# Mutating a minibinder against a UspA domain-containing protein

The target was a UspA domain-containing protein from Actinomycetes.

Target sequence: MTVLTAIAEGREGDHALTAGIAEARLLGTDLVLVNLRLSALDRSGVPEDPRTTVVERSGPGDRDPVDAVLDEIEARPDVDRLVIGLRRRSPVGKALLGSVSQRLLLESPVPVVAVKPPA

Starting binder sequence: SIFEEYDDEYLKGVPEFARDQLIQLAKTFKKQYEDPEDIAIFLQIAAQYIAKLFKKAAKKKSKKKREKIVKRVLKQLPSMFYIKNN

The predicted pose of the binder on its target:
């Protein structure tokens, strides 16, 4: 069993990382981090437990970020959950989700845990 | 309530037979989550998914078959995603 977490740019990615670690610990699974950022993930925040794999971007010409995440899920039949971060917005705004997060929620073949930032 | 304020905007493209079921699911979701923002996020995501599904199925399925598919998906929505605090 594996939890897969998409690490977007900015604070929603930071919250997704924290939540992905917590979800994998709760479920007793391995963890896969798919880094969508332009720079390599700072490994100091990556735990030894759960057992964690980091998938970095394949350079400037890498796939669309959504396709990168979906391809990794398809490659791993033991992925049970996708974890993503949300941006907090007022209920009156349509910008509750970034475009990457919205596409992942709609297109994921596995259940999605969408994590709100702190108030 | 959030349902009354965002009803038309969040339900755009959702067929009428599914609107009551979607609103009822959002009320069930409110029992699990007290924050109105969580309910608005759920409604936005679920409504867009149902609208897309119904539109895509229109190319290949009769109205009655499309309604059956949408009703089945509406029952599965709570297991397809969850909203959590960090």
């Amino acid at each position: 069993m594996t939890v897969l977490t998409a690490i977007a740019e900015g604070r929603e990615g930071d919250h997704a990382l924290t939540a992905g670690i917590a979800e994998a610990r709760l479920l007793g699974t391995d963890l896969v981090l798919v880094n969508l950022r332009l720079s390599a993930l700072d490994r100091s925040g990556v735990p030894e437990d759960p057992r964690t794999t980091v998938v970095e971007r394949s350079g400037p010409g890498d796939r669309d970020p959504v396709d990168a995440v979906l391809d990794e899920i398809e490659a791993r039949p033991d992925v049970d959950r996708l974890v993503i971060g949300l941006r907090r917005r007022s209920p009156v705004g349509k910008a509750l989700l970034g475009s990457v997060s919205q596409r992942l929620l709609l297109e994921s073949p596995v259940p999605v845990v969408a994590v709100k930032p702190p108030a | 309530s959030i349902f009354e304020e965002y009803d038309d905007e969040y339900l755009k493209g959702v067929p009428e037979f599914a609107r009551d079921q979607l609103i009822q699911l959002a009320k069930t979701f409110k029992k699990q989550y007290e924050d109105p923002e969580d309910i608005a996020i759920f409604l936005q995501i679920a409504a867009q998914y149902i609208a897309k599904l119904f539109k895509k199925a229109a190319k290949k399925k009769s109205k009655k078959k499309r309604e059956k598919i949408v009703k089945r998906v509406l029952k599965q929505l709570p297991s397809m995603f969850y909203i959590k605090n960090n």

All structures and binding outcomes here were computed rather than measured.

## Q44K/Y49K

Q44K/Y49K in the binder, compared with the starting design, produced tighter predicted binding. Both positions lie on helix 3. Gln44 had only grazed the target's Lys94 and Leu96, and Lys44 grazed its Gln102 instead. Lys49 kept Tyr49's packing against target Leu106 and added a hydrogen bond to that residue's backbone, as lysine's greasy stem and polar tip allow. The pose also shifted, bringing binder Met80 against target Val110 and Pro111, so the gain had several possible sources. This mutant became the template, the design on which further mutations were made.

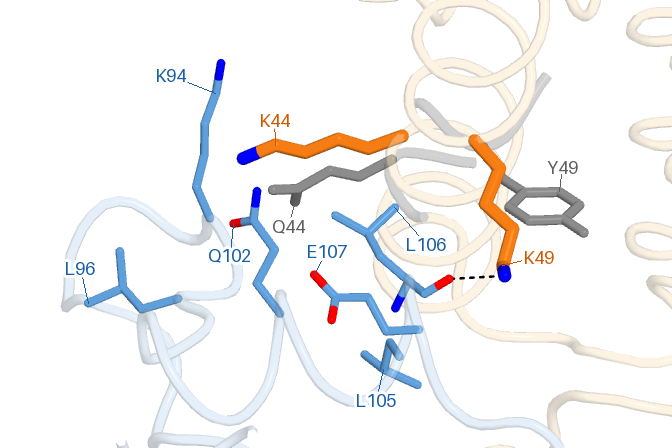
Y49K and Q44K near target Lys94, Leu96, Gln102 and Leu106, with old side chains gray, new ones orange and target residues blue. Here and below, any dashes link polar atoms that lie close in one sampled model; only those that persist from model to model count as bonds in the text.

## Q48L/K52I/K84I

Introduced into the binder, Q48L/K52I/K84I gave an improved predicted affinity. On helix 3, Leu48 traded a hydrogen bond to target Gln102 for packing against Gln102 and Leu106, while Ile52 traded a salt bridge to target Glu107 for packing on Leu106. On the binder's strand, Ile84 lost the salt bridge to target Glu23 but added packing on Val115. Covering hydrophobic surface may have outweighed the lost polar bonds, though no mutation was isolated. This mutant became the template.

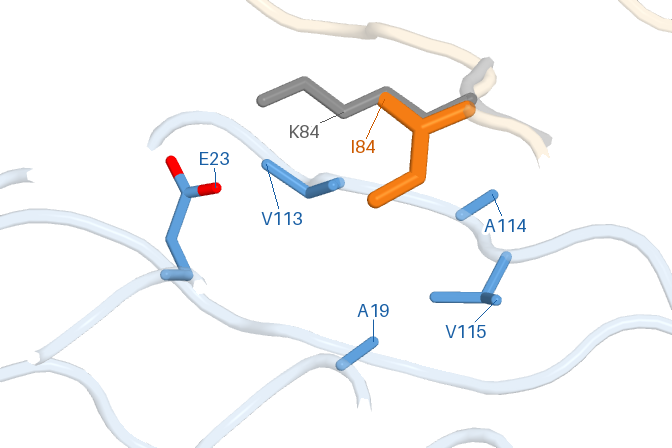
K84I beside target Glu23, Val113 and Val115.

## R19I/M80N

The predicted verdict on R19I/M80N was reduced binding. Position 19, on helix 2, made no lasting target contact with either side chain. At position 80, on helix 4, asparagine kept the backbone hydrogen bond to target Val112 but lost methionine's packing on Val110 and Pro111. A short, polar amide probably suited this nonpolar patch poorly. The template was kept.

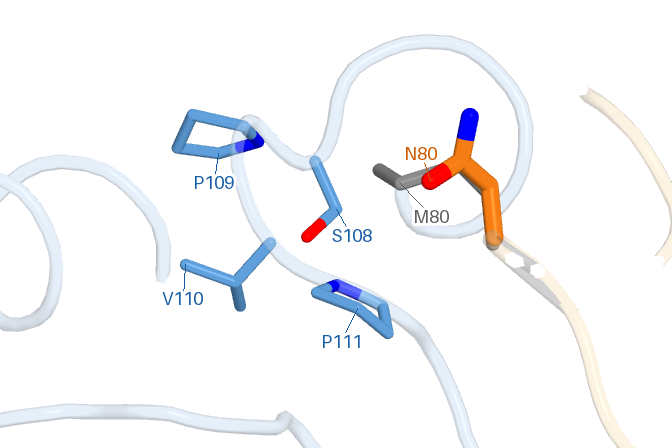
M80N beside target Val110 and Pro111.

## L48W/F81K/I84V

With L48W/F81K/I84V, the binder was predicted to be far looser than the template. No reliable pose emerged, so the new contacts were unknown. In the template, Leu48 had packed on target Gln102 and Leu106, the strand residue Phe81 on Leu105 and Ala114, and Ile84 on Val113 and Val115. A charge at the hydrophobic position 81 was a plausible cause, as was tryptophan's bulk at 48. The mutant was dropped.

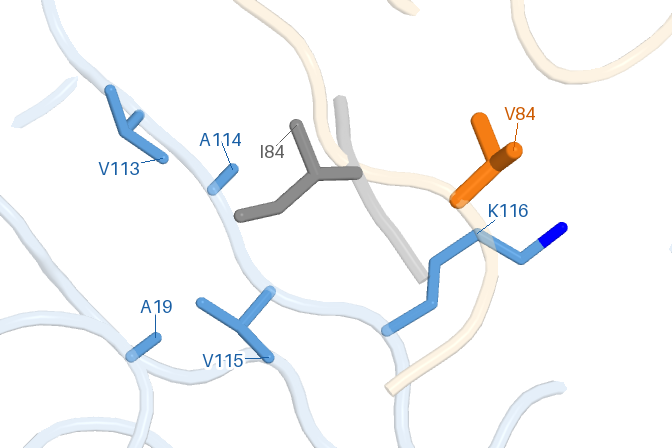
I84V beside target Val113 and Val115.

## E37Y/S79T

E37Y/S79T produced predicted binding about equivalent to the template's. On helix 3, Glu37 had merely brushed target Arg89, whereas Tyr37 packed on the target's Leu86, Arg89, Ala95, Lys116 and Pro117 and hydrogen-bonded to the Arg87 backbone. Thr79 on helix 4, like serine, only skimmed target Pro111. Binder Met80 lost its packing, which may have offset the ring's new contacts. The template stood.

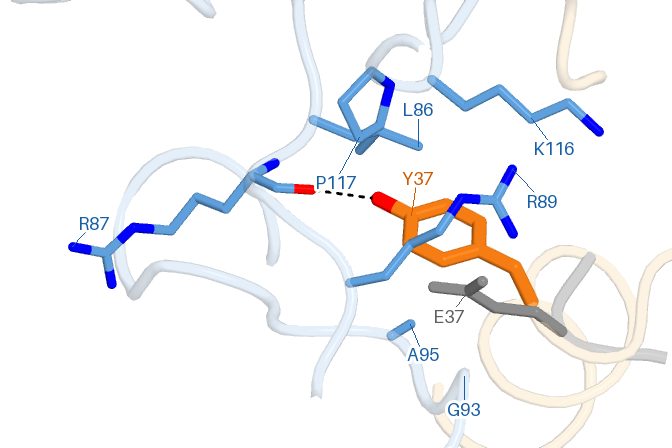
E37Y among target Leu86, Arg87, Arg89, Ala95, Lys116 and Pro117.

## K49I/F81E

Introduced into the template, K49I/F81E gave a severely compromised predicted affinity, and the complex could not be modelled with confidence. Isoleucine's side chain could not supply Lys49's hydrogen bond to the target's Leu106 backbone. Glutamate put a charge where Phe81 had packed on target Leu105 and Ala114. Together with F81K, this suggested that position 81 tolerated neither charge, although neither mutation was tested alone. The template was retained.

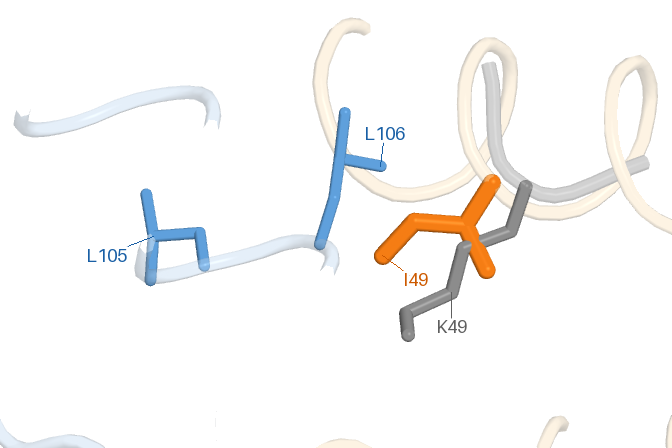
K49I, laid onto the template's pose, beside target Leu105 and Leu106.

## D38N/K44R/N86S

The verdict on D38N/K44R/N86S was essentially unchanged predicted binding. On helix 3, Asn38 replaced aspartate's salt bridge to target Lys116 with a hydrogen bond, and Arg44 bonded to the target's Ala95 backbone, whereas Lys44 in the template bonded to Gln102. At the binder's C-terminus, Ser86 gave up a hydrogen bond to target His15 and packing on Pro118 but bonded to the Lys116 backbone. These polar exchanges apparently balanced out, even with binder Met80's packing lost. The template stayed.

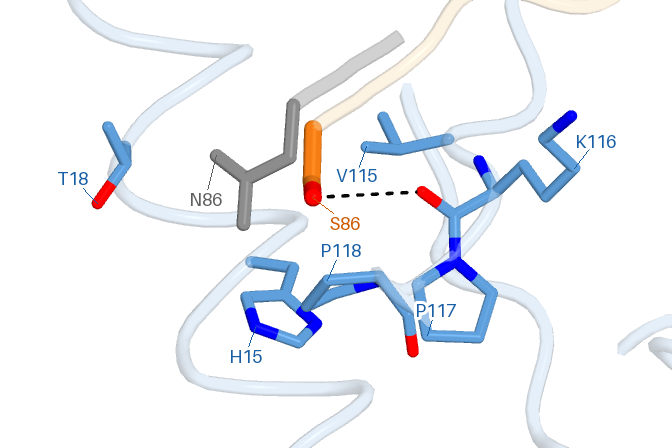
N86S near target His15, Lys116 and Pro118.

## E37Q/D38Q/N85D

E37Q/D38Q/N85D made a far looser predicted binder than the template. Gln37 brushed target Arg89 as glutamate had. Gln38 still packed on target Lys116 but lost the salt bridge, while Asp85 on the strand formed a new one with that lysine. Neutralizing both acids on helix 3 may have been costly beside these basic target residues, but the contacts did not explain so large a drop. The mutant was discarded.

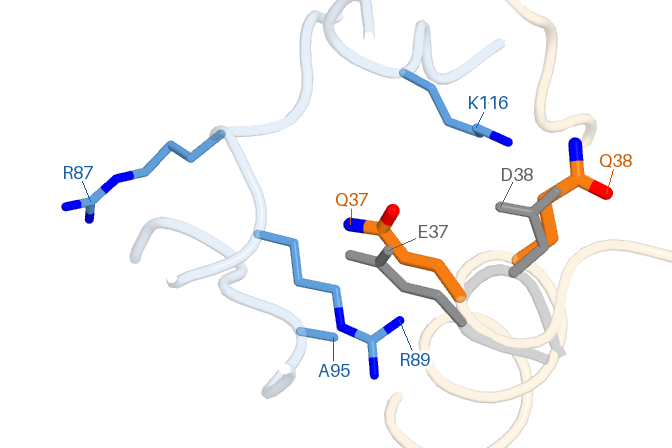
E37Q and D38Q near target Arg89 and Lys116.

## K44S/K49L/N86Y

Compared with the template, K44S/K49L/N86Y produced looser predicted binding. Ser44 hydrogen-bonded to the target's Ala95 backbone instead of Gln102. Leu49 packed on target Leu105 and Leu106 but lost lysine's backbone hydrogen bond. Tyr86 left target His15 and Pro118 for Ala19 and Ala22. Binder Ile45 and Leu48 also lost some packing, so helix 3 may have been seated less well. The template was unchanged.

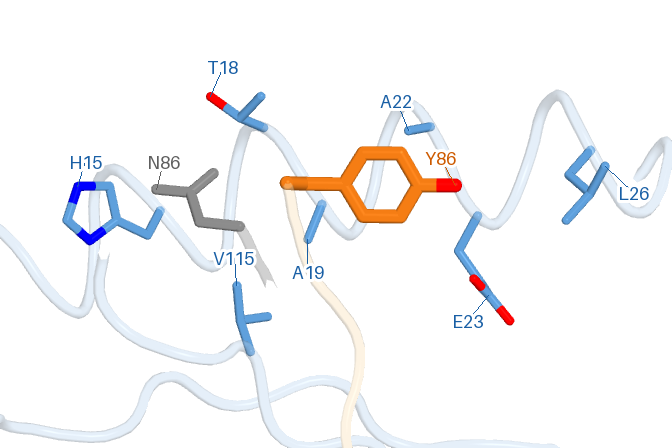
N86Y near target His15, Ala19 and Ala22.

## K49Y/I52P/F81I

Introduced into the binder, K49Y/I52P/F81I gave a compromised predicted affinity. Tyr49 packed on target Leu105 and Leu106 and hydrogen-bonded to the backbone of Leu105 rather than Leu106. Pro52 lost isoleucine's contact with Leu106, and Ile81 only grazed target Leu105 and Val112, where phenylalanine had packed on Leu105 and Ala114. Proline lacks the backbone NH that a helix uses and may have distorted helix 3, since binder Leu48 also lost Leu106. None of these mutations was carried forward from this mutant.

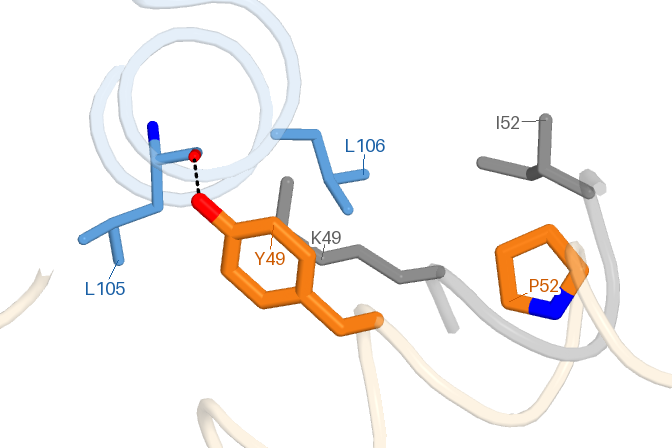
K49Y and I52P beside target Leu105 and Leu106.

## T28E/F81I/I84K

The predicted verdict on T28E/F81I/I84K was improved binding. Position 28, on helix 2, stayed clear of the target. Ile81 packed on target Leu105 but not Ala114, so a smaller hydrophobic residue could serve here. Lys84 gave up target Val115 and restored the salt bridge to Glu23, while keeping its Val113 packing and backbone bonds. Binder Glu37 also gained salt bridges to target Arg88 and Lys116. Better charge pairing may have helped, though those Glu37 bridges had also appeared in weaker mutants. This mutant became the template.

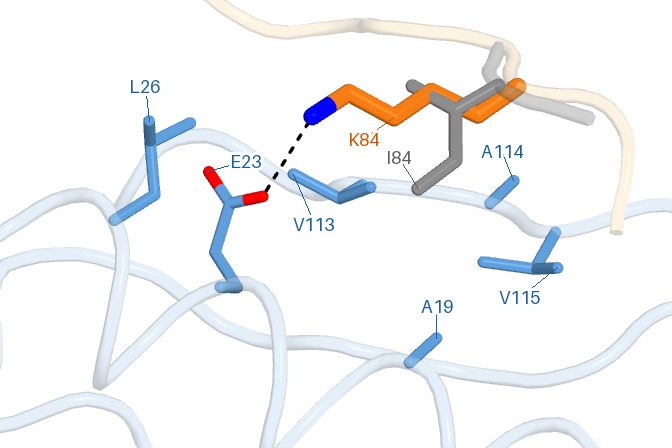
I84K beside target Glu23, Val113 and Val115.

## S62G/L77A/K84I

With S62G/L77A/K84I, the binder was predicted to hold the target far more loosely than the new template did. Ile84 again swapped the salt bridge to target Glu23 for packing on Val115. Positions 62, in a loop, and 77, on helix 4, had no lasting target contacts before or after. Ile84 had been part of an earlier improvement, so the lost bridge was a doubtful sole cause, and shrinking Leu77 may have weakened the binder's own fold. The template was kept.

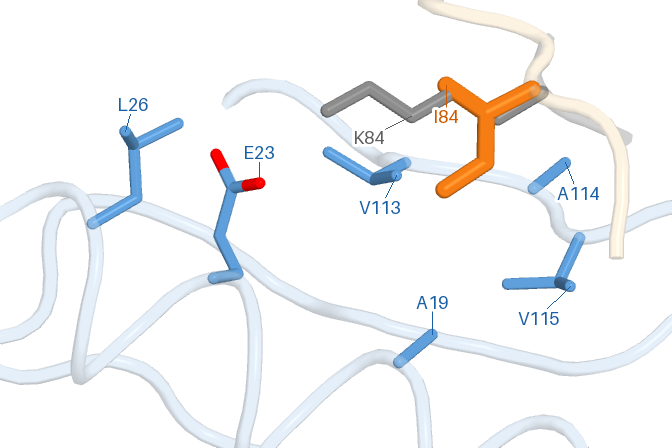
K84I near target Glu23, Val113 and Val115.

## F3E/M80N

F3E/M80N, compared with the template, produced much looser predicted binding. Position 3, in the N-terminal loop, stayed off the target. Asn80 again lost the packing on target Val110 and Pro111. Helix 3 also slackened, with Ile41 leaving target Leu97, and Ile45 and Leu48 leaving Leu106. Met80 may have helped seat the whole binder, although an indirect effect of F3E remained possible. The mutant was dropped.

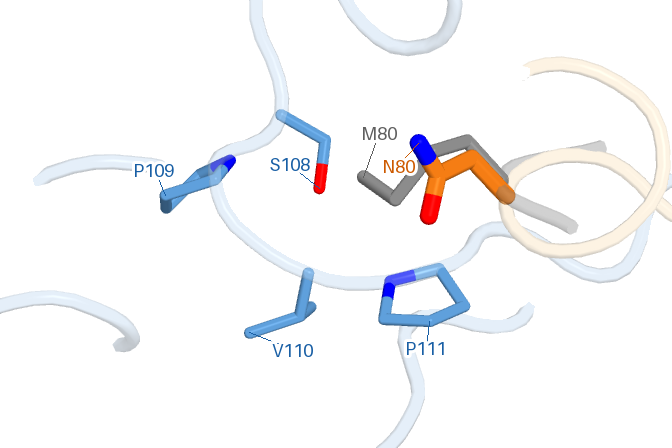
M80N near target Pro109, Val110 and Pro111.

## K44L/S79T

Introduced into the template, K44L/S79T gave a greatly compromised predicted affinity. Leu44 kept lysine's packing on target Leu97 but could not hydrogen-bond to Gln102, and binder Ile41, Ile45 and Leu48 each lost packing. Thr79 only skimmed target Pro111, as in the neutral E37Y/S79T mutant, which made K44L the likelier cause. Since arginine had been tolerated in another mutant, position 44 seemed to favor a long side chain with a polar tip. The template stood.

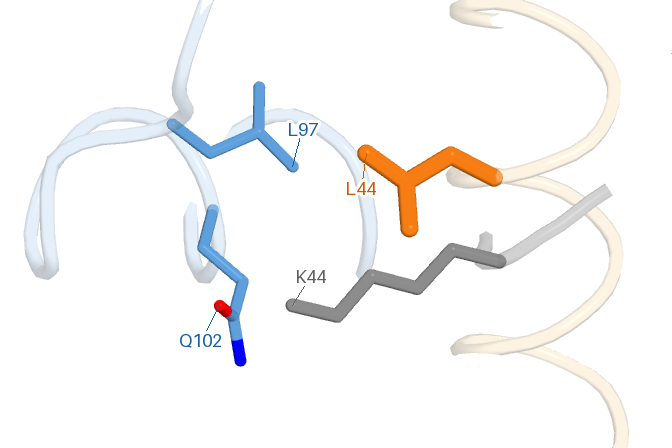
K44L beside target Leu97 and Gln102.

## V14I/Q21V/M80N

The verdict on V14I/Q21V/M80N was sharply reduced predicted binding. Neither position 14, in a loop, nor 21, on helix 2, held a target contact before or after. Asn80 kept only its backbone bond to target Val112, while binder Ile41 lost target Leu97 and Ile45 lost Leu106. The repeated pattern again pointed toward M80N. The template was retained.

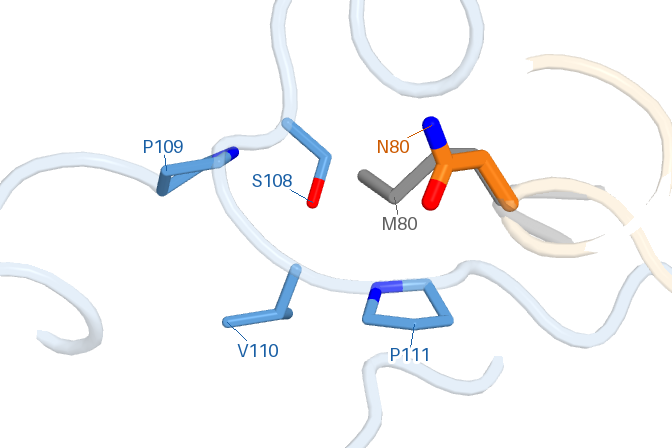
M80N with target Ser108 to Pro111.

## E37L/I45L/L48M

E37L/I45L/L48M made a binder predicted to be about as tight as the template. Leu45 reproduced isoleucine's packing on target Leu97, Leu105 and Leu106, and Met48 matched leucine's on Gln102 and Leu106. This face of helix 3 seemed to accept similarly sized hydrophobic residues. Leu37 lost the salt bridges to target Arg88 and Lys116 and the contacts with Ala95, only grazing Gly93 and Leu96, so those interactions appeared dispensable here. The template stayed.

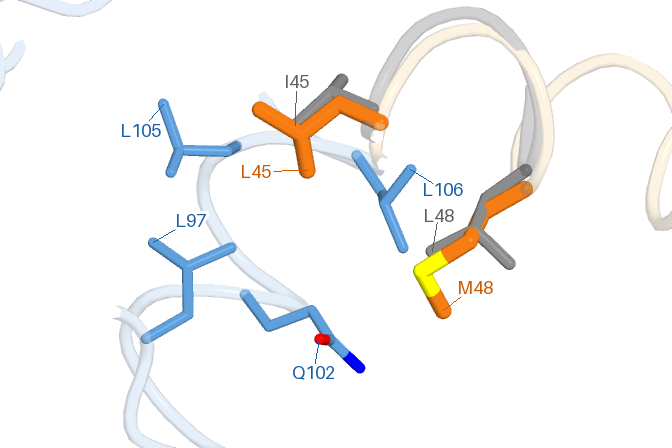
I45L and L48M against target Leu97, Gln102, Leu105 and Leu106.

## D8K/Y33D/M80N

Relative to the template, D8K/Y33D/M80N produced far looser predicted binding. The loop positions 8 and 33 had no lasting target contacts in either form. Asn80 once more lost target Val110 and Pro111, but this time helix 3 kept its contacts. That local loss probably contributed, though the loop mutations may also have disturbed the binder itself. The mutant was discarded.

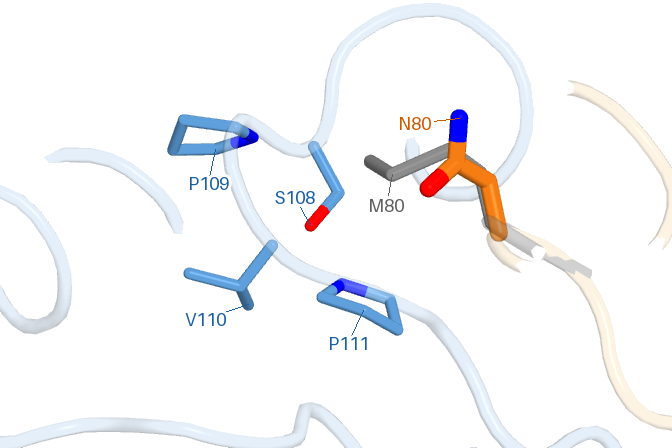
M80N next to target Val110 and Pro111.

## D38S/S79K/M80N

Introduced into the binder, D38S/S79K/M80N gave a weaker predicted affinity. Ser38 made a hydrogen bond to target Lys116 in place of the salt bridge, and Lys79, like serine, hardly reached target Pro111. Asn80 lost its packing on Val110 and Pro111, and binder Tyr82 also left Pro111. A neutral residue at 38 had been tolerated before, so uncovering this patch was the likelier cause. The template was kept.

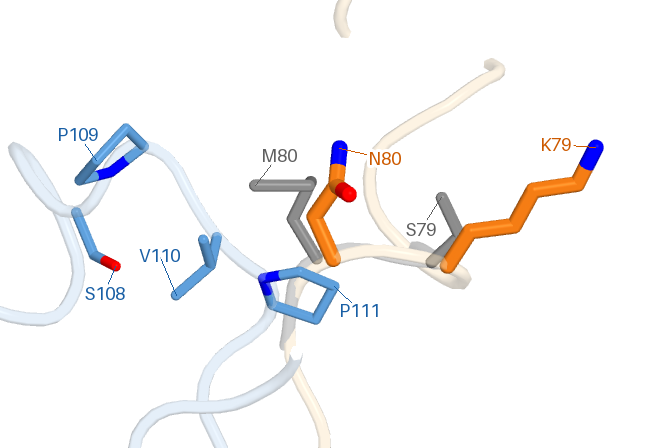
M80N and S79K near target Val110 and Pro111.

## D38S/K49L/M80W

The predicted verdict on D38S/K49L/M80W was greatly reduced binding. Ser38 lost the salt bridge and only brushed target Lys116. Leu49 packed on target Leu106 without lysine's hydrogen bond. Trp80 kept target Val110 and Pro111 and added Pro109, yet binder Ile41 and Ile45 both lost target Leu97. The large ring may have displaced helix 3, or the lost polar bonds may have mattered more. The template was retained.

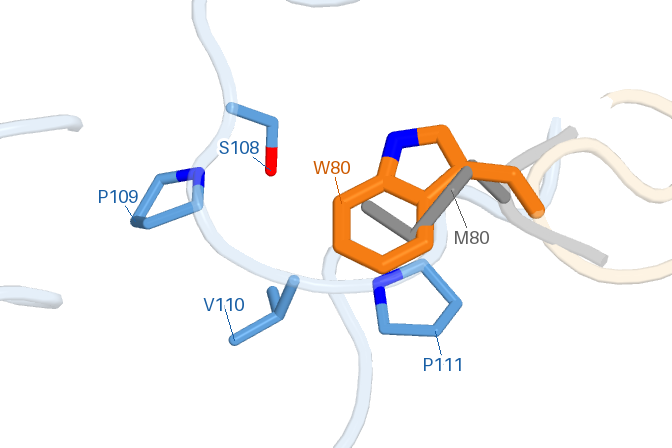
M80W against target Pro109, Val110 and Pro111.

## The final design

The best design was the template established by T28E/F81I/I84K. It differed from the start by T28E/Q44K/Q48L/Y49K/K52I/F81I, had a confidently modelled interface and was predicted to bind far better.

Final binder sequence: SIFEEYDDEYLKGVPEFARDQLIQLAKEFKKQYEDPEDIAIFLKIAALKIAILFKKAAKKKSKKKREKIVKRVLKQLPSMIYIKNN

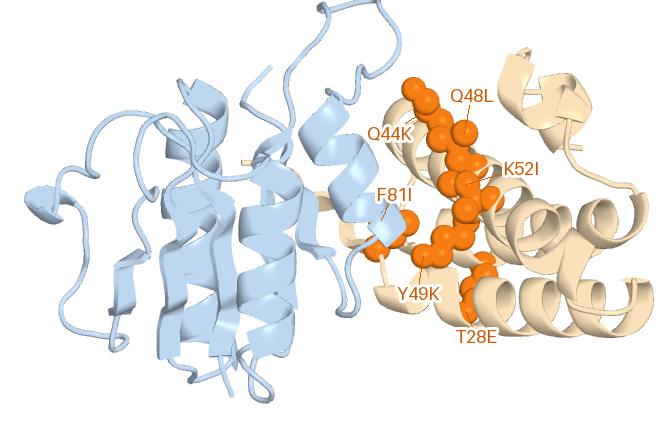
The final complex, with the target pale blue, the binder pale orange and side chains that differ from the start shown as orange spheres.

## What the target wants from a binder

The predictions favored a hydrophobic face on helix 3, with binder Ile41, Ile45, Leu48 and Ile52 covering target Leu97, Leu105 and Leu106. Leucine at 45 and methionine at 48 were tolerated. Flanking this face, they favored lysines at 44 and 49, which could both pack and hydrogen-bond, to target Gln102 and the Leu106 backbone respectively.

They also favored backbone pairing of binder residues 80, 82, 84 and 86 with target Val112, Ala114 and Lys116. Along this stretch, the preferred side chains were methionine at 80 over target Val110 and Pro111, isoleucine or phenylalanine at 81 against Leu105, and lysine at 84 beside Glu23, though isoleucine served there in one template. Binder Tyr82 and Ile83, never varied, added packing, and a small polar residue suited position 86. Binder Asp35, Glu37 and Asp38 paired with target Arg88 and Lys116, although 37 and 38 could each lose their charge in some combinations.

The predictions disfavored mutants with asparagine or tryptophan at 80, a charge at 81, tryptophan at 48, proline at 52, aliphatic replacements for the lysines at 44 or 49, or glutamine at both 37 and 38. Because mutations always came in groups, these preferences were inferences, with the case against Asn80 the most often repeated.